Editing a minibinder against a Thermococcus EVE domain-containing protein

The target is an EVE domain-containing protein from Thermococcus.

Target sequence: MGSLAKYWIETSGPPTIDYIGKILVSPADKGYWKNMEKVSKGDIVYHYITSKGPEPVRRSFIGKSTVKEPAVQYDLDGMLDYVQSIIGENWDSRWEEFAKNRWGDYETFYIVELENFQRFSPPIPLKILKGVFRPTPMYLRSAPMKLVTMLEKGI

Starting binder sequence: MTIKEKYNSLKTKEEKKKFLRNILYNSDELGLESEETYDIVVKAAKKLGISEEEVEAAFDAVAEGEGAEKVEKIYANMEKFFEEILEEMQ

Here is the predicted structure of the unmutated complex.
Amino acid sequence: MGSLAKYWIETSGPPTIDYIGKILVSPADKGYWKNMEKVSKGDIVYHYITSKGPEPVRRSFIGKSTVKEPAVQYDLDGMLDYVQSIIGENWDSRWEEFAKNRWGDYETFYIVELENFQRFSPPIPLKILKGVFRPTPMYLRSAPMKLVTMLEKGI
Amino acid sequence: MTIKEKYNSLKTKEEKKKFLRNILYNSDELGLESEETYDIVVKAAKKLGISEEEVEAAFDAVAEGEGAEKVEKIYANMEKFFEEILEEMQ
Repeated sequence: MGSLAKYWIETSGPPTIDYIGKILVSPADKGYWKNMEKVSKGDIVYHYITSKGPEPVRRSFIGKSTVKEPAVQYDLDGMLDYVQSIIGENWDSRWEEFAKNRWGDYETFYIVELENFQRFSPPIPLKILKGVFRPTPMYLRSAPMKLVTMLEKGI
Repeated sequence: MTIKEKYNSLKTKEEKKKFLRNILYNSDELGLESEETYDIVVKAAKKLGISEEEVEAAFDAVAEGEGAEKVEKIYANMEKFFEEILEEMQ
């Protein structure tokens, strides 16, 4: 029983944009992805798109989702099958090659199921979030409440 | 509490190395402002000739799961010059 939801930031770029708002995916490693283990049902995830994303979503928060199911572990093939089921007809071998090239040395992976994606209209750019948010080398990190307040207002 | 005060309160070299690693990945857990930790990293990167834009790209690369090589280089430089960087921030 969680009486208070936690707030998170997911950082994404191509090719992972294809499943934003549907799942979180990472290796099951305590290093750069350690926060995947800390996610609880009902938590809120804000979606930030890196400088590699297309305009107009580049360097912006594009929306928020709610955690439906916390992390479940998969092996590489299980993770690829799950992602393929989410991406559907947009699946191609480039995503599989990306995962194998970058994550081929990991044996297990976390997937967190999301629901209720709510798109910001328009996206909220990094440039107006100075003083409350800067990029970090973390796939999933805690969202400071000052940032949460600004994002919920739509700025 | 300043980053310098926190750093100097640590007892062992190993605790100090862990703290510096955590600046990169755990600023919120350490009670640090994200801009302060970002500024430390940018100053360390500049000592390697790495621009702020390149720092962002390096951070994005780790976050996207591409790799950490450039971030680790910045960390090693930060560890080497940390006290100098802190004095520059006063």

Nothing here is measured in a lab: every structure and outcome is a computer prediction.

Round 1 applies L24->I + T37->S + V62->T to the starting design, and the result is expected to be a stronger binder. In binder helix 4, V62 rests against the target's Y32 and P137. Threonine, similar in shape, keeps both contacts and adds a backbone hydrogen bond to Y32, while the binder's A63 also settles onto P137. Binder position 24 still only grazes P137, and 37 has no lasting contact. Position 62 is thus a plausible source of the gain, though it is not tested alone. All three edits carry forward.

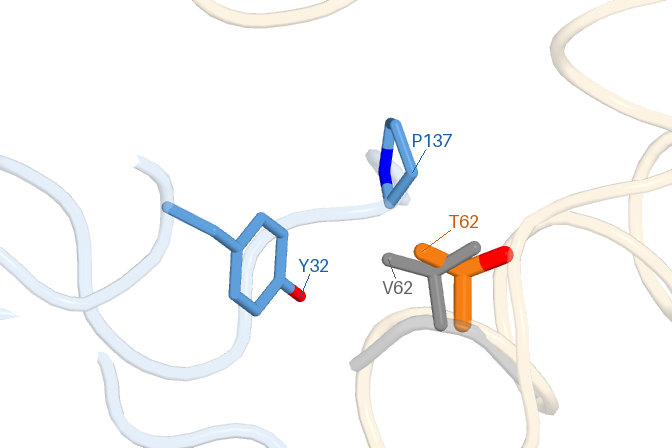
V62->T beside target Y32 and P137, with the old side chain in gray, the new one in orange and target residues in blue. Dashes in these pictures mark polar contacts in a single prediction; a bond that most other predictions lack is treated as absent in the text.

Round 2 tries S27->G + S34->A, which is predicted to bind more strongly than the running best. In helix 3, S34 only brushes the target's V132, F133 and R134, whereas alanine packs against V132 and F133. A methyl group may suit these nonpolar neighbors better than a hydroxyl does. The binder's I24 now also meets target P137. Loop position 27 makes no steady contact either way, but could act through backbone flexibility. Both edits are kept.

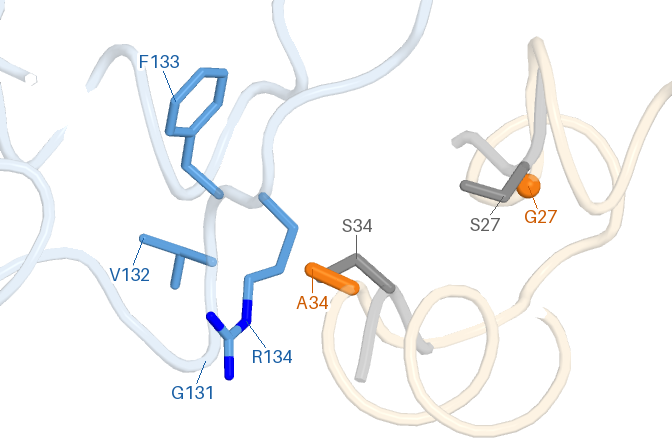
S34->A and S27->G, shown with target residues G131 to R134.

Round 3 makes the single edit D28->Y, and a much weaker binder is expected. The loop aspartate lies against the target's P144, but with tyrosine the binder cannot be placed reliably. The ring may be too bulky, though there are no new contacts to confirm this. D28 stays.

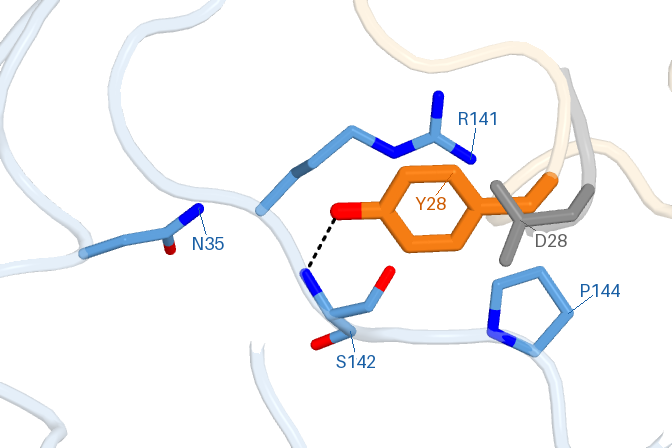
D28->Y with target N35, R141, S142 and P144.

In round 4, E33->R + F59->S + E66->P gives a far weaker predicted binder. The binder's loop glutamates E33 and E66 lose their salt bridges to target K146 and K52, respectively, and the new R33 sits near the like-charged target R102. In helix 4, serine gives up the packing of F59 on target T136 and P137. The binder shifts, and its I24 and A34 lose their packing too. Any of these losses could matter, and the edits are dropped.

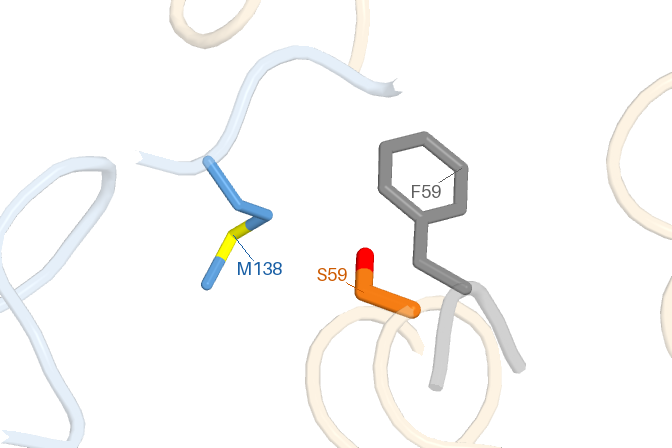
F59->S near target M138, with the earlier binder overlaid on the new pose.

Round 5 combines E56->L + A61->S + E66->R and is expected to bind much more weakly. Leucine at 56, in helix 4, still touches the target's R59 but cannot form glutamate's salt bridge with it. R66 gains a hydrogen bond to the backbone of target P14, yet brings positive charge close to target K52 and R102. Position 61 remains marginal. Poorer charge matching is the likely cause, and the running best stands.

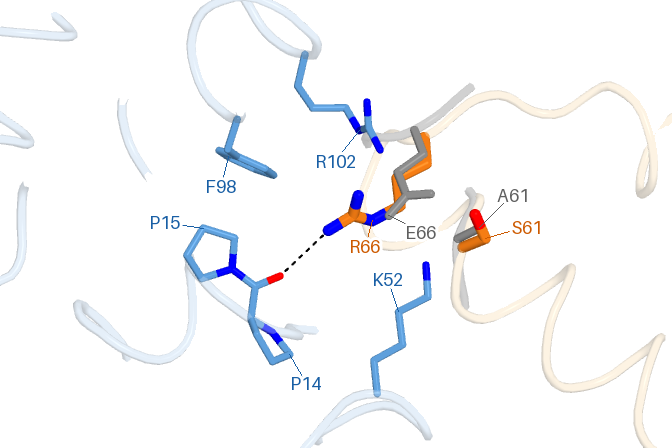
E66->R and A61->S with target P14, K52 and R102.

Round 6, A34->Y + E56->R, is predicted to make a weaker binder. The binder docks differently: its residue 34 leaves target V132 and F133 for T11, Y32, T50 and P137, and its residue 56 leaves target R59 for G31, K34 and M138. Either a large ring at a snug site or an arginine facing another arginine could dislodge the old arrangement. Neither edit is kept.

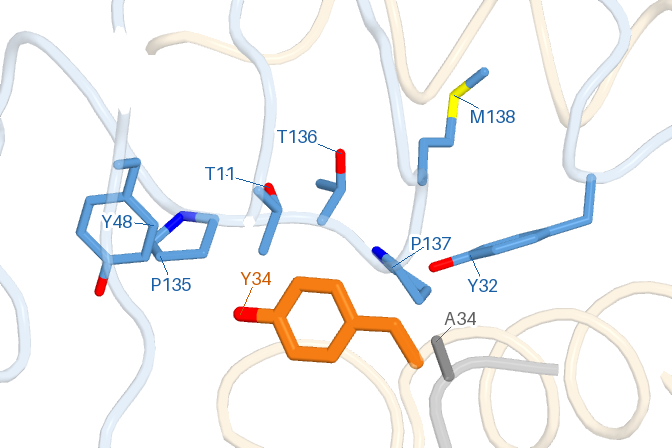
A34->Y with target T11, Y32 and P137, the earlier binder overlaid on the new pose.

For round 7, the edits are F59->L + A61->R + E64->K, and the prediction is a much weaker binder. The binder's E64 had hydrogen-bonded to target T50 and paired with K52. Lysine instead lies against target P144 in a different pose, although L59 still reaches target T136 and P137, and R61 finds no steady partner. The charge reversal is a reasonable suspect among these helix 4 edits, all of which are discarded.

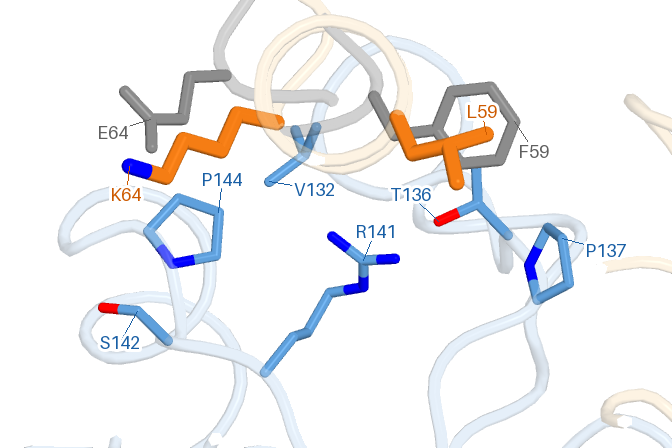
E64->K and F59->L with target T136, P137 and P144, the earlier binder overlaid on the new pose.

Round 8 tests E64->D alone, and weaker binding is expected. Aspartate makes hydrogen bonds involving backbone atoms with target G13 and R102, but loses glutamate's contacts with T50 and its salt bridge to K52. Since the charge is unchanged, the site appears to need the longer reach as well. E64 is retained.

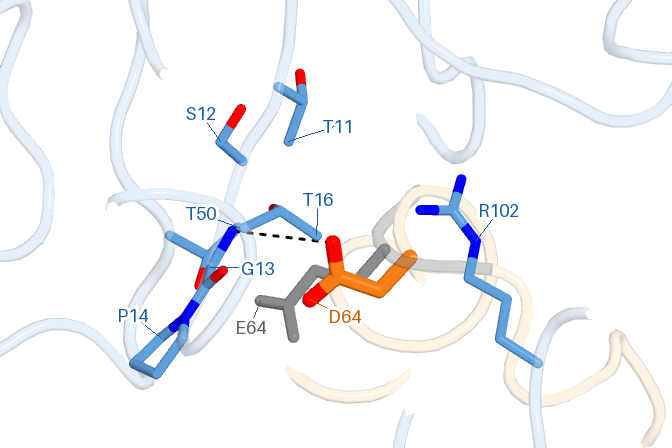
E64->D with target G13, T50 and R102.

Round 9 introduces Y25->E, with predicted binding about unchanged. In helix 2, tyrosine lies on the target's P137 and M138. Glutamate keeps M138 and forms a salt bridge to target K34, while the binder's E35 picks up target K130 and its A68 and V71 meet target Y32. These gains may offset the lost ring packing. The running best keeps Y25.

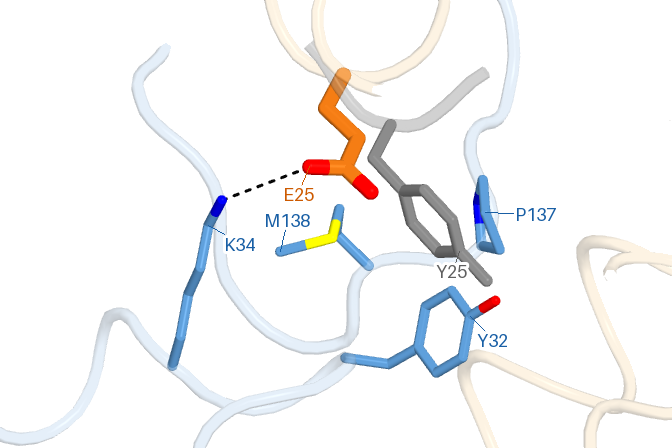
Y25->E with target Y32, K34, P137 and M138.

With Y38->W, round 10 is expected to yield a stronger binder. Both rings, projecting from helix 3, lie against the target's R134. The larger indole may offer a better face to arginine's flat, positive group, although the partner itself is unchanged. Elsewhere, the binder's A63 gains packing with target M138 and loses a backbone hydrogen bond to P137. W38 joins the running best.

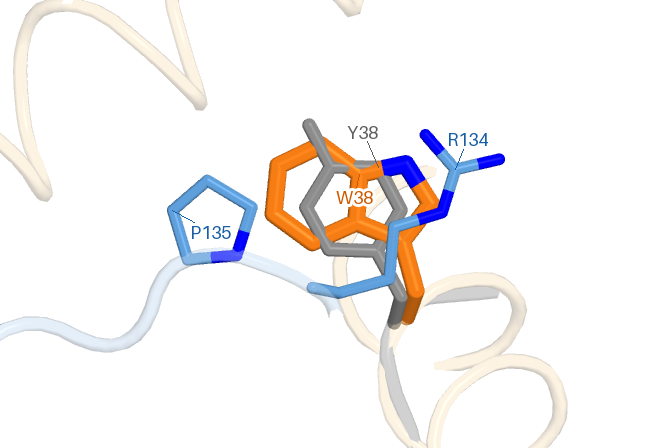
Y38->W with target R134 and P135.

Round 11 pairs E56->S + A61->P, and predicted binding is far weaker. No dependable complex emerges. Serine cannot replace the salt bridge from E56 to target R59, and proline may disrupt helix 4 where A61 only skims target K52, but both explanations are inferences. The pair is set aside.

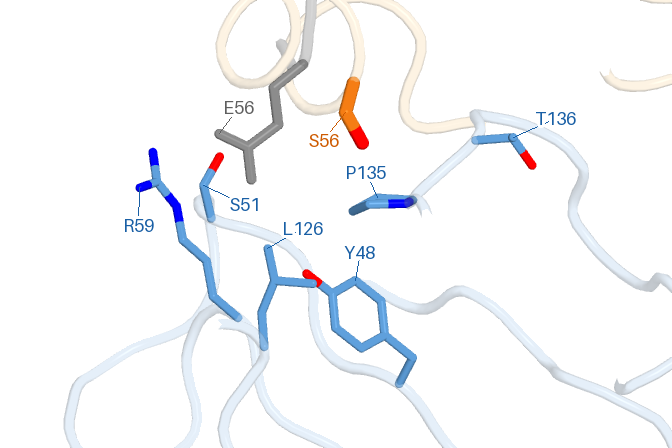
E56->S with target Y48, S51, R59 and P135.

Round 12 brings E56->D + G65->N, expected to be a much weaker binder. Again there is no trustworthy placement to interpret. Aspartate might fall short of target R59, or the loop glycine, which lightly touches target W33 and R102, might allow a turn that asparagine makes less easily. Neither edit carries forward.

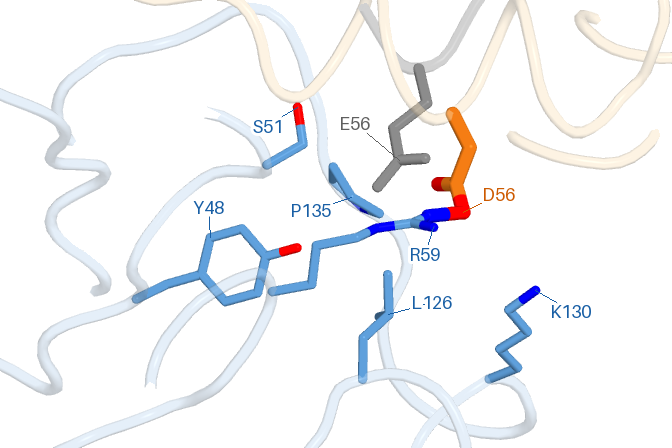
E56->D with target R59, L126, K130 and P135.

Round 13 makes E56->R + A63->V + E64->R, for a far weaker predicted binder. The salt bridges to target R59 and K52 disappear as the binder adopts another pose, with its R56 near the positive target K38 and its R64 unpartnered. Position 63 moves from target T11, P137 and M138 to P144. Two charge reversals facing basic residues probably contribute, and the running best is unchanged.

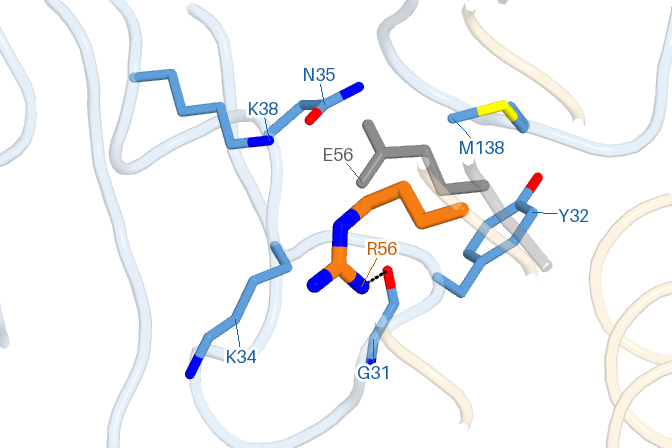
E56->R with target G31, K34, N35 and K38, the earlier binder overlaid on the new pose.

In round 14, F59->W + A61->Q is expected to weaken binding greatly. The binder has no reliable docking, so contacts cannot explain the result. Tryptophan may overfill the space where F59 meets target T136 and P137, but glutamine near target K52 could share the blame. Both edits are dropped.

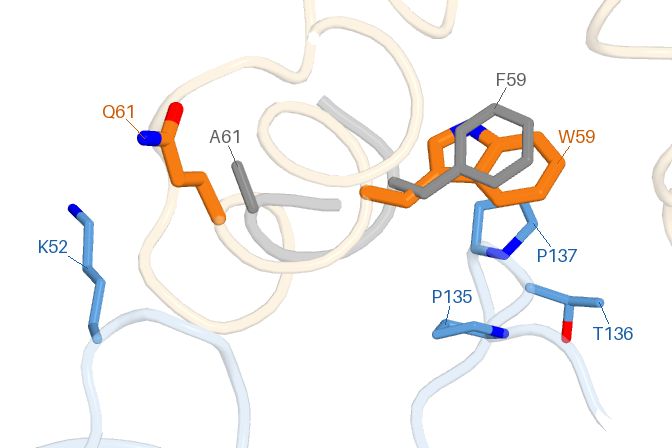
F59->W and A61->Q with target K52, T136 and P137.

Round 15 tries F59->Y + D60->N + E66->D, and a much weaker binder is predicted. The pose changes, though tyrosine still covers target T136 and P137. In helix 4, D60 had touched target T50 and hydrogen-bonded to both the backbone and side chain of S51, whereas asparagine ends up at target S142. D66 loses the salt bridge to target K52. Even conservative edits can apparently unsettle an interface when combined, and none is kept.

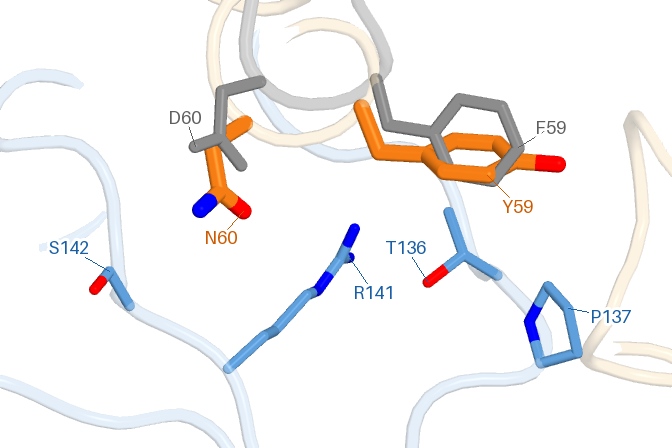
D60->N and F59->Y with target T136, P137 and S142, the earlier binder overlaid on the new pose.

Round 16 applies E35->L + D60->W, which is expected to bind far more weakly. In helix 3, leucine trades a salt bridge with target R134 for contact with G131. W60 lies against target Y48, T50 and P135 but lacks the hydrogen bonds to S51, and the binder's E52 also loses its salt bridge to R134. The added nonpolar contact seems a poor substitute for these polar pairings, and the edits are discarded.

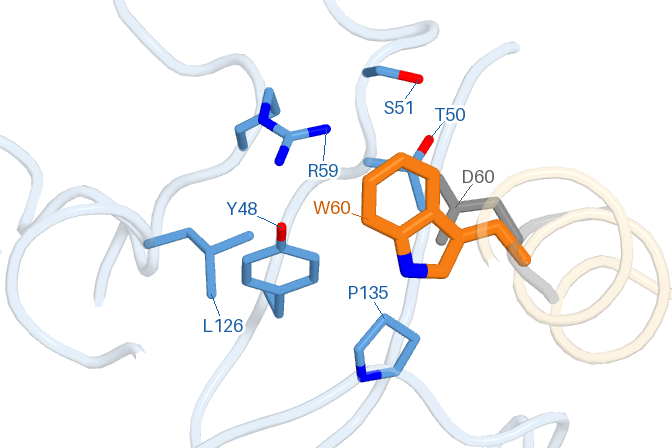
D60->W with target Y48, T50, S51 and P135.

The best design overall comes from round 10 and carries L24->I + S27->G + S34->A + T37->S + Y38->W + V62->T. It is expected to be a much stronger binder than the starting design.

Final binder sequence: MTIKEKYNSLKTKEEKKKFLRNIIYNGDELGLEAEESWDIVVKAAKKLGISEEEVEAAFDATAEGEGAEKVEKIYANMEKFFEEILEEMQ

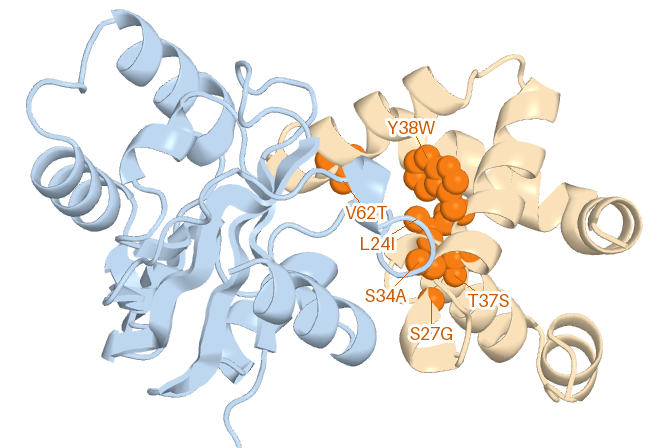
The final complex, with the target in pale blue, the binder in pale orange and side chains that differ from the start as orange spheres.

The predictions favor a binder that meets this target's basic residues with acidic side chains: binder E56 at R59, E64 and E66 at K52, E35 and E52 at R134, and E33 at K146. Binder D60 adds hydrogen bonds to target S51. Around target P137, they favor close packing from I24, F59, T62 and A63, with a small A34 against target V132 and F133 and a broad aromatic W38 against target R134. Binder position 25 accepts either tyrosine or glutamate.

Single edits support tryptophan at binder position 38, glutamate over aspartate at 64 and avoiding tyrosine at 28. The other preferences rest on combined edits or modelled contacts and are less certain. They argue against positive charge at 33, 56, 64 or 66, bulky rings at 34 or 60, proline in helix 4, and replacing E56 or F59, even with close relatives.